A binder to this site on the DUF2383 domain-containing protein from Eubacteriales faces a mixed chemical problem. The largely helical surface is rich in methionine, valine and leucine, whose burial is favorable, but these lie among charged and polar groups that are costly to strip of water unless they find new partners.

Target sequence: MMTQDIELLNQIHQNADMGRDSIRHIIQLSNDSQFLHALNSQLDEYEEAYDESGRLLRAQGVQAEDASPVAKAMSRVTSTMKSLVNPSTSKLAEMMIQGNTMGVTELKKQLNAYHGSNPAIVSLAKRQLNMEEKNIEEMKKYL

Starting minibinder, 65 residues: SRRREFDRPKALFLLPMFFQLTADLPDDEIRAIANEFIDPLAEGGIAEDDLQEARDVTDAYLARR

Here is the predicted structure of the unmutated complex.
């Protein structure tokens, strides 16, 4: 029971962490002000989900490390890419949809496999799924 | 400990994104970007098996181009 709670919380936390890192990367590659406003709004949502899932993990006695070598390596690659690529808004939106869809798929599978009884965790997972679906529809506007 | 499990899925998710963004670059530049991402992870405590998997994913992508 407690292990399933932590497993679902970890999936939510990881989805939010990957989402925010990916959006930070894509923001650095765009010059489209309307698209950037949409991305920054989504970034705020992923940061809120990251913080809430992190808080719930801590309430379960789980100590999560904040620093990741992946995030540092990502930042260095982003700097290199800014000088080498000029992707269209449509391409960036397509990549966002692909990433959001993968996040929905993994979280939906974990939620379906969850047989625990903690309604706060289930509610957070469902809010995350709704957020991801809404964000997919928003990104479609930029294809 | 538990951090390494999360770092592997994250690394293997991000490489395809980089490949999509760099599709128009020469293969040697794509490989250099992938290595710029992968190489520092060893010092950050990512398991060598995970690093080799990321390198294998890169090799497979470049071979199919």
């Amino acid at each position: 029971m407690m292990t399933q709670d932590i497993e679902l919380l970890n999936q939510i936390h990881q989805n939010a962490d990957m989402g925010r890192d990916s959006i930070r990367h894509i923001i650095q590659l765009s010059n489209d002000s309307q698209f950037l406003h949409a991305l920054n709004s989504q970034l705020d949502e992923y940061e809120e989900a990251y913080d809430e899932s992190g808080r719930l993990l801590r309430a379960q006695g789980v100590q999560a490390e904040d620093a990741s070598p992946v995030a540092k390596a990502m930042s260095r690659v982003t700097s290199t890419m800014k000088s080498l690529v000029n992707p269209s808004t449509s391409k960036l939106a397509e990549m966002m949809i692909q990433g959001n869809t993968m996040g929905v798929t993994e979280l939906k599978k974990q939620l379906n496999a969850y047989h625990g009884s903690n309604p706060a965790i289930v509610s957070l997972a469902k809010r995350q799924l709704n957020m991801e679906e809404k964000n997919i529809e928003e990104m479609k506007k930029y294809l | 400990s538990r951090r390494r499990e999360f770092d592997r899925p994250k690394a293997l998710f991000l490489l395809p994104m980089f490949f999509q963004l760099t599709a128009d670059l020469p293969d040697d530049e794509i490989r250099a970007i992938a290595n710029e991402f992968i190489d520092p992870l060893a010092e950050g405590g990512i398991a060598e098996d995970d690093l080799q998997e990321a390198r294998d994913v890169t090799d497979a992508y470049l071979a199919r181009r």

The structures, and the binding outcomes drawn from them, were computed rather than measured. All mutations were in the binder, and each mutant was compared with the baseline, the best design up to that point.

## Mutant 1

Phe6Tyr/Met17Phe/Leu21Ile, all in helix 1, lowered predicted affinity. Position 6 shifted from target Gln14 to Met18, Phe17 added target Gln98, and Ile21 lost target Leu29. No single mutation could be blamed, and the starting design remained the baseline.

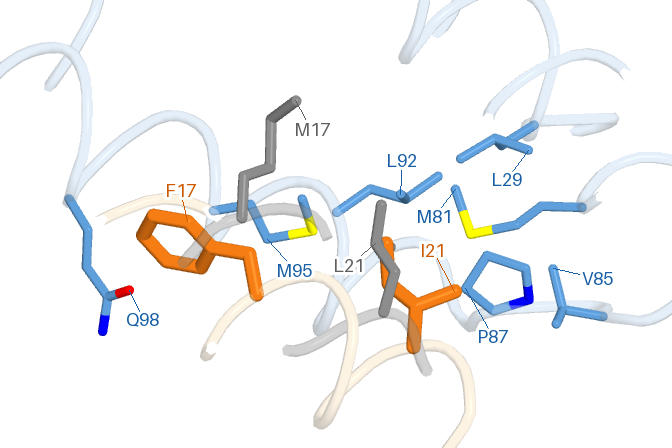
Leu21Ile and Met17Phe near target Leu29, Met81, Met95 and Gln98, with old side chains gray, new ones orange and target residues blue. Here and below, any dashes link polar atoms that lie close in one sampled model; the description keeps to bonds found in a majority of the models.

## Mutant 2

The Gln20Arg variant showed far poorer predicted binding. In helix 1, Gln20 had hydrogen-bonded to target Lys91 and Gln98, whereas the mutant could not be placed reliably. A longer, positive side chain plausibly fitted badly beside that lysine.

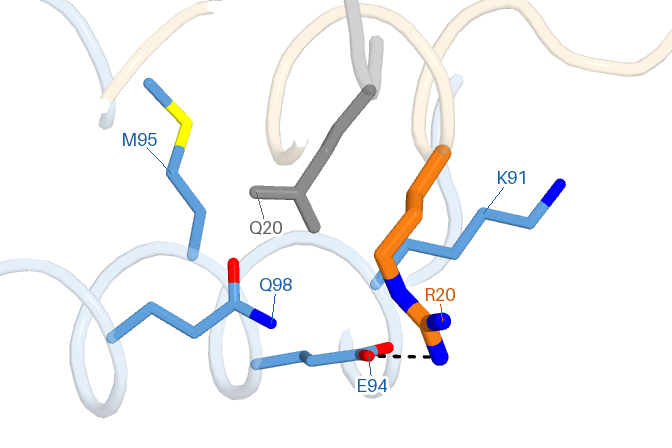
Gln20Arg with target Lys91, Glu94, Met95 and Gln98.

## Mutant 3

Met17Leu was predicted to give a much worse binder. This helix 1 position still met target Met95, but binder Phe18 lost target His25 and Met81. Branched leucine may have fitted less well than flexible methionine and disturbed its neighbor.

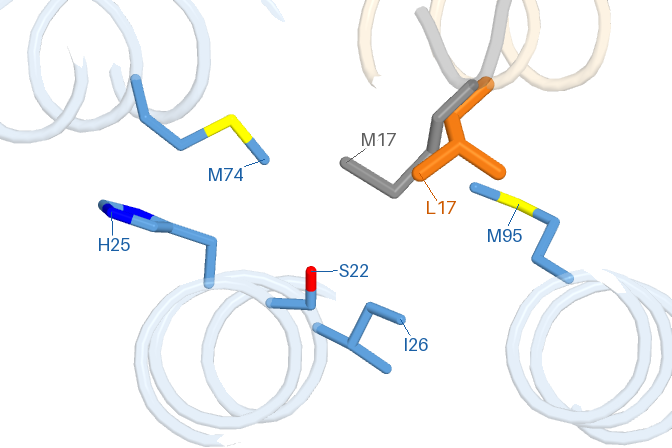
Met17Leu with target Ser22, His25, Ile26 and Met95.

## Mutant 4

Modelled against the target, Asp7Gln brought essentially no change in affinity and was not kept. This helix 1 position gave up its hydrogen bond to target Ser68 and its contact with Val70, suggesting that both were dispensable.

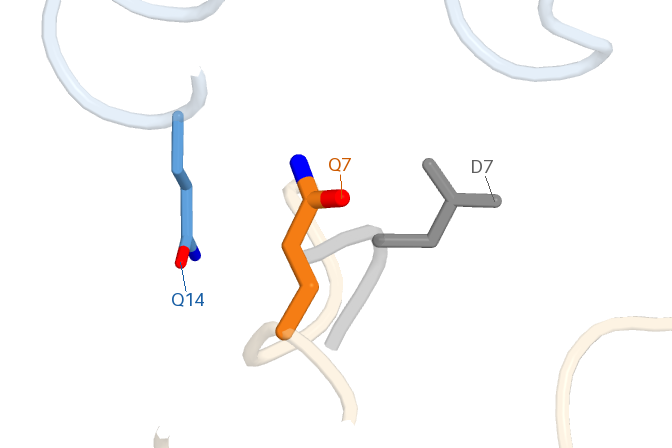
Asp7Gln near target Gln14, with the old binder superposed on the new pose.

## Mutant 5

Carrying Arg2Leu/Thr22Val/Phe37Ala, the modelled complex appeared far less stable than the baseline, and its geometry was uncertain. Arg2 had only grazed target Asn10, and Thr22 had touched target Met81. Phe37 in helix 2 had covered target Val70, Ala73, Met74 and Val77, making loss of its ring a likely but unproven cause.

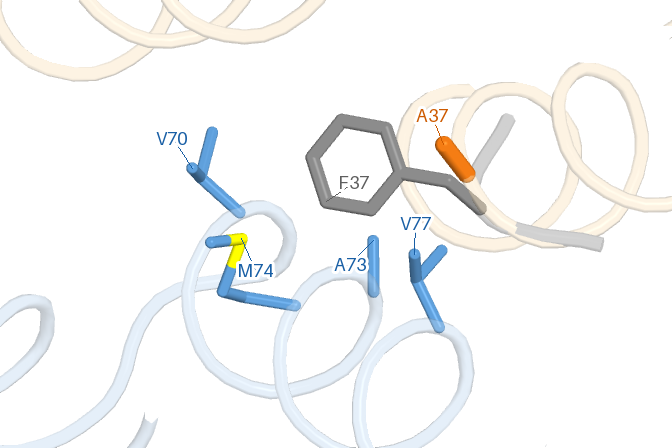
Phe37Ala with target Val70, Ala73, Met74 and Val77.

## Mutant 6

Phe6Ala left predicted affinity about the same and was not kept. Alanine still reached target Gln14 from helix 1, so the phenyl ring had apparently contributed little.

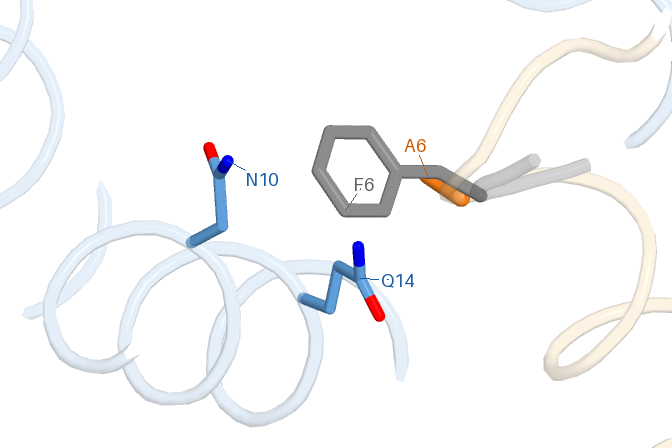
Phe6Ala with target Asn10 and Gln14.

## Mutant 7

The Phe6Tyr/Asp7Gln/Pro9Lys variant showed far better predicted binding and became the baseline. Where Phe6 had simply touched target Gln14, Tyr6 lay against target Gln14, Asp17 and Met18, hydrogen-bonding to Asp17 and the Gln14 backbone. Gln7 preserved the contacts with target Ser68 and Val70. Lys9 formed a salt bridge to target Glu106, where proline had lacked a consistent partner. Removing proline may also have steadied helix 1, but the contributions were not separated.

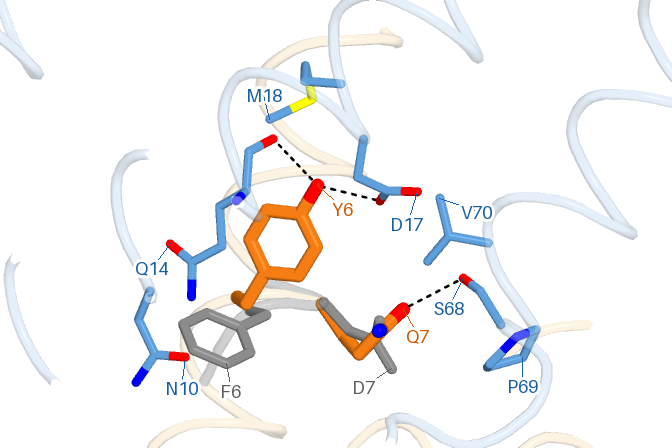
Phe6Tyr and Asp7Gln with target Gln14, Asp17, Met18, Ser68 and Val70.

## Mutant 8

Leu21Ile was predicted to be roughly neutral and was not kept. This helix 1 position retained target Leu29 and Met95 while exchanging Met81 and Pro87 for His25 and Val85, apparently an even trade.

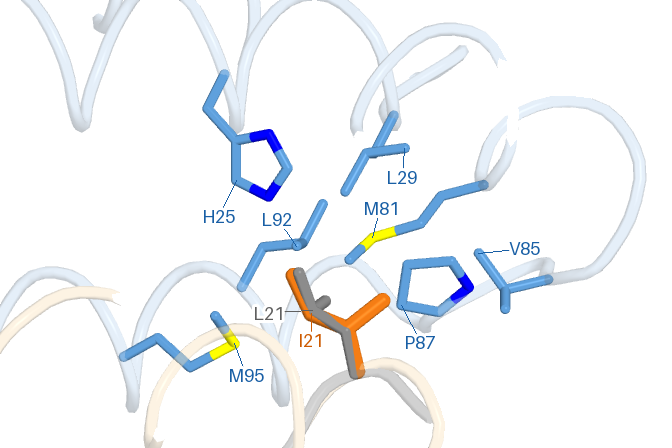
Leu21Ile with target His25, Leu29, Met81, Val85 and Met95.

## Mutant 9

Modelled against the target, Lys9Met/Phe18Ile/Glu36Asn gave no appreciable change in affinity, and the baseline stood. Met9 lacked the salt bridge to target Glu106, Ile18 lost target His25, and Asn36 in helix 2 lost the hydrogen bond to target Thr80. These contacts were either dispensable or offset by gains, such as binder Met17 reaching target Ile26.

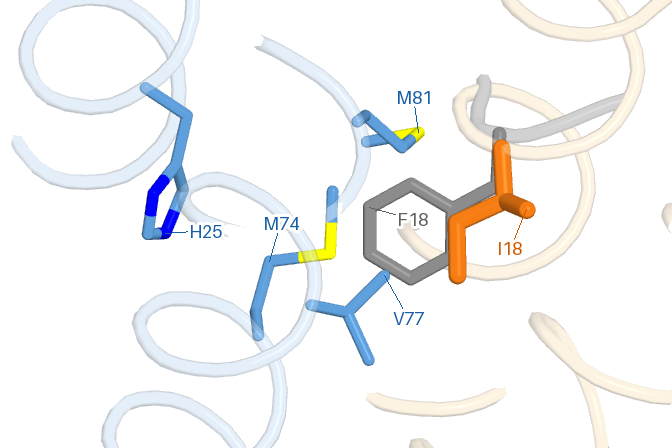
Phe18Ile with target His25, Met74, Val77 and Met81.

## Mutant 10

With Arg3Asn/Gln7Asn/Leu41Tyr, the computed complex appeared much less stable than the baseline. Position 3 stayed peripheral, and the shorter Asn7 lost the hydrogen bond to target Ser68. In helix 2, Tyr41 traded target Pro69 for Ala73, and binder Ile46 also left that proline. Loosening of this edge may explain the loss.

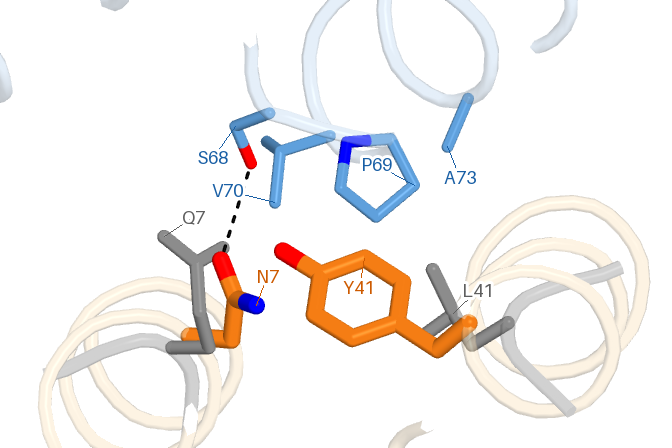
Leu41Tyr and Gln7Asn with target Ser68, Pro69, Val70 and Ala73.

## Mutant 11

Tyr6Gln/Phe13Tyr/Phe18Ala sharply lowered predicted affinity and left no trustworthy binding geometry. It altered three helix 1 aromatics at once: Tyr6 at target Gln14 and Asp17, Phe13 at target Met18, Gly99 and Met102, and Phe18 at target His25, Met74, Val77 and Met81. Lost packing or a buried hydroxyl could have contributed.

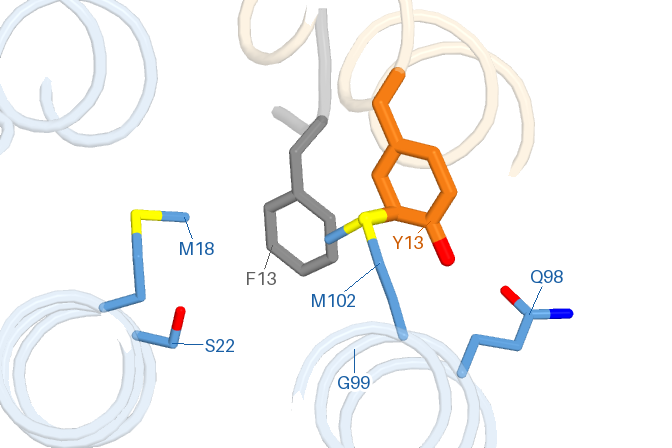
Phe13Tyr with target Met18, Gly99 and Met102.

## Mutant 12

The Ile46Glu variant showed much poorer predicted binding. This binder loop residue had rested on target Pro69, whereas glutamate found no lasting partner. A carboxylate was presumably a poor match for the nonpolar proline ring.

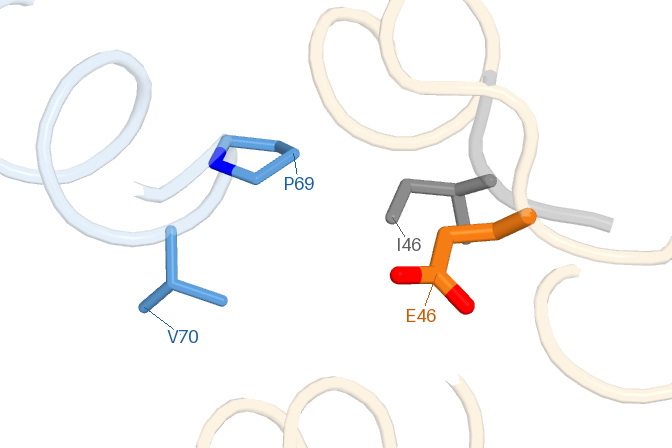
Ile46Glu with target Pro69 and Val70.

## Mutant 13

Phe18Ile alone was predicted to give a better binder and was carried into the baseline. The smaller helix 1 side chain kept target Met74 and Val77 but released His25 and Met81. Binder Met17 moved from target His25 to Ile26, and binder Gln20 lost its hydrogen bond to target Lys91. Relief of crowding was possible, although the contacts did not clearly explain the gain.

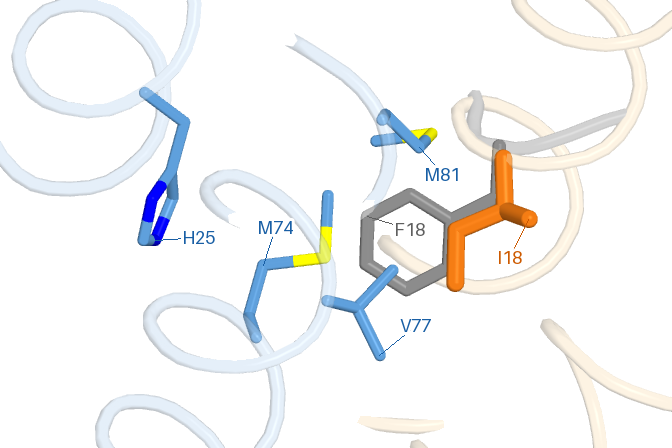
Phe18Ile with target His25, Met74, Val77 and Met81.

## Mutant 14

Modelled against the target, Phe13Thr/Met17Tyr/Phe37Val gave a large loss in affinity. Thr13 no longer reached target Gly99 or Met102, Tyr17 lost target Ile26, and Val37 touched target Val77 instead of Val70, Ala73 and Met74. Together they probably eroded hydrophobic packing along both interface helices.

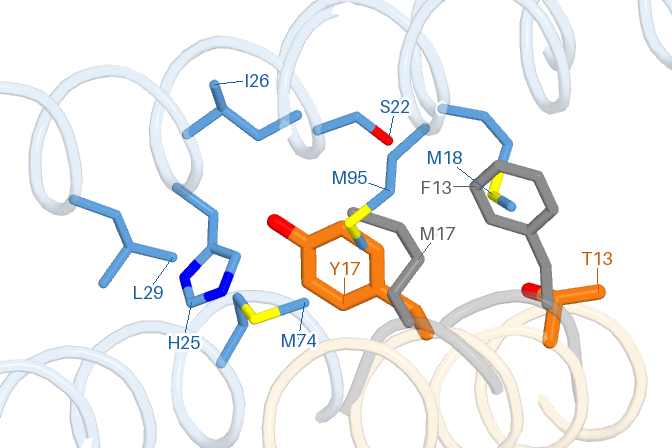
Met17Tyr and Phe13Thr with target Met18, Ile26 and Met95.

## Mutant 15

Carrying Gln7Leu, the modelled complex appeared about as stable as the baseline, which was retained. Gln7 had by now only skimmed target Ser68, Pro69 and Val70, while leucine met target Ala67, again suggesting a tolerant position in helix 1.

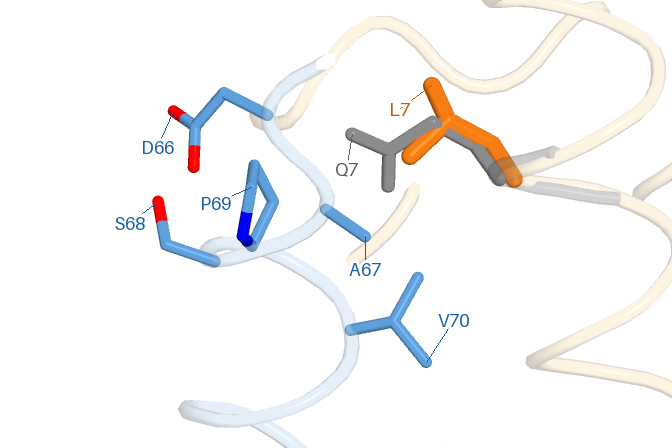
Gln7Leu with target Ala67, Ser68, Pro69 and Val70.

## Mutant 16

Leu14Met left predicted affinity essentially unchanged and was not kept. Both side chains reached target Met74 from helix 1, consistent with their similar size and hydrophobicity.

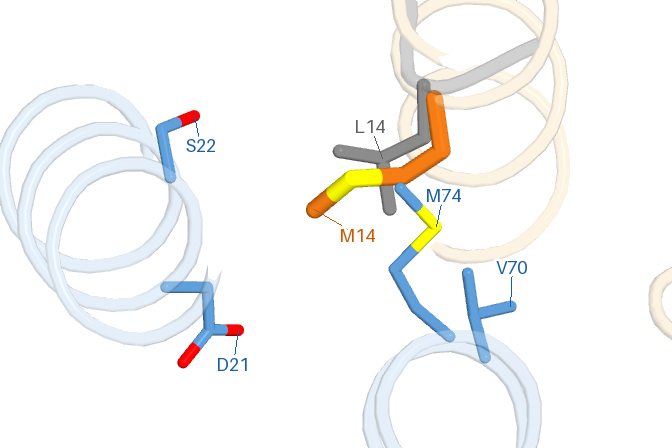
Leu14Met with target Asp21, Ser22, Val70 and Met74.

## Mutant 17

The Leu21His/Glu36Lys/Ile46Leu variant showed far poorer predicted binding. Position 21 left the nonpolar cluster of target Leu29, Met81, Pro87 and Met95 for target His25 and Arg76. Lys36 met target Met74 instead of Val77 and Thr80, and Leu46 lost target Pro69. The pattern suggested a shifted binder, attributable to no one mutation.

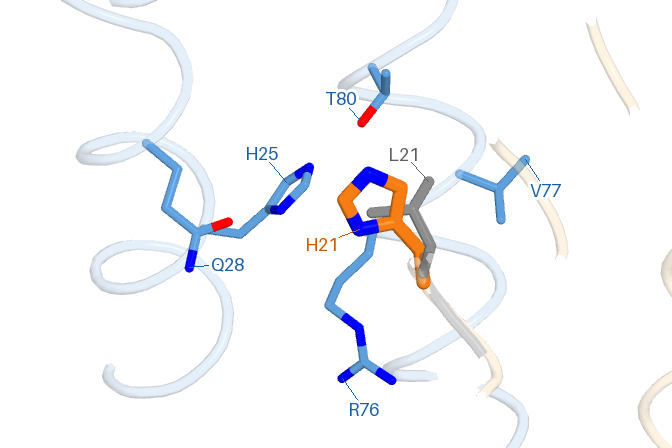
Leu21His near target His25 and Arg76, with the old binder superposed on the new pose.

## Mutant 18

Leu14Phe/Pro40Gln/Gly44Phe was predicted to be about neutral and was not kept. Phe14 spread from target Met74 to Asp21, Ser22, His25 and Val70. In helix 2, Gln40 added target Ala73, and Phe44 covered target Pro69, Lys72 and Ala73. Broader contact thus did not ensure a predicted gain.

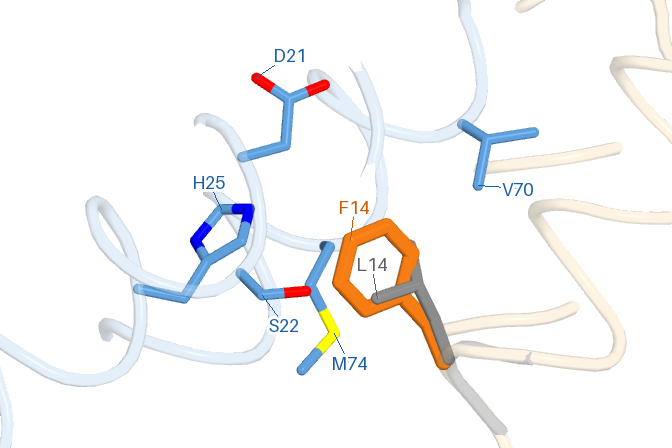
Leu14Phe with target Asp21, Ser22, His25, Val70 and Met74.

## Final design and target preferences

The best design was mutant 13, carrying Phe6Tyr/Asp7Gln/Pro9Lys/Phe18Ile. It had a confidently modelled interface and was predicted to bind far better than the start.

Final sequence: SRRREYQRKKALFLLPMIFQLTADLPDDEIRAIANEFIDPLAEGGIAEDDLQEARDVTDAYLARR

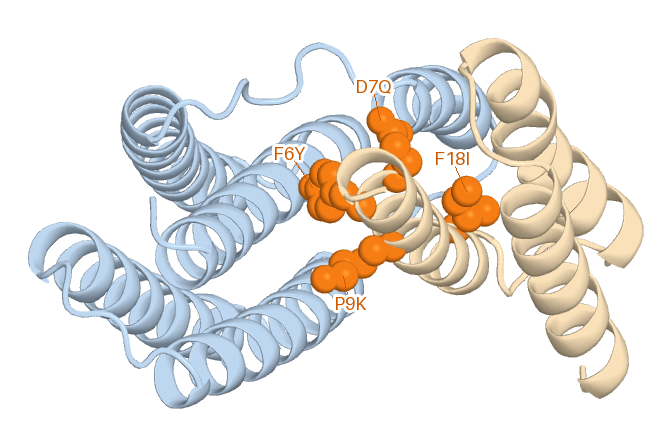
The final complex, with the target pale blue, the binder pale orange and side chains that differ from the start as orange spheres.

The predictions favored a hydrophobic binder face: Phe13 against target Met18, Gly99 and Met102, flexible Met17 against target Ile26 and Met95, and Phe37 over target Val70, Ala73 and Met74. Isoleucine was preferred to phenylalanine at binder position 18, beside target Met74 and Val77, and to glutamate at position 46, beside target Pro69. Binder position 21 accepted leucine or isoleucine, and position 14 leucine or methionine.

Around this face, the favored design paired binder Tyr6 with target Gln14 and Asp17, binder Gln20 with target Gln98, and binder Lys10, never varied, with target Asp17 and Asp21. Binder position 7 was permissive. Support for binder Tyr6, Lys9, Phe13 and Phe37 came only from combined mutations, and the Lys9 salt bridge was absent from the final model. The predictions most clearly disfavored leucine at binder position 17, arginine at 20 and glutamate at 46, and, less directly, shrinking the rings at 13 and 37.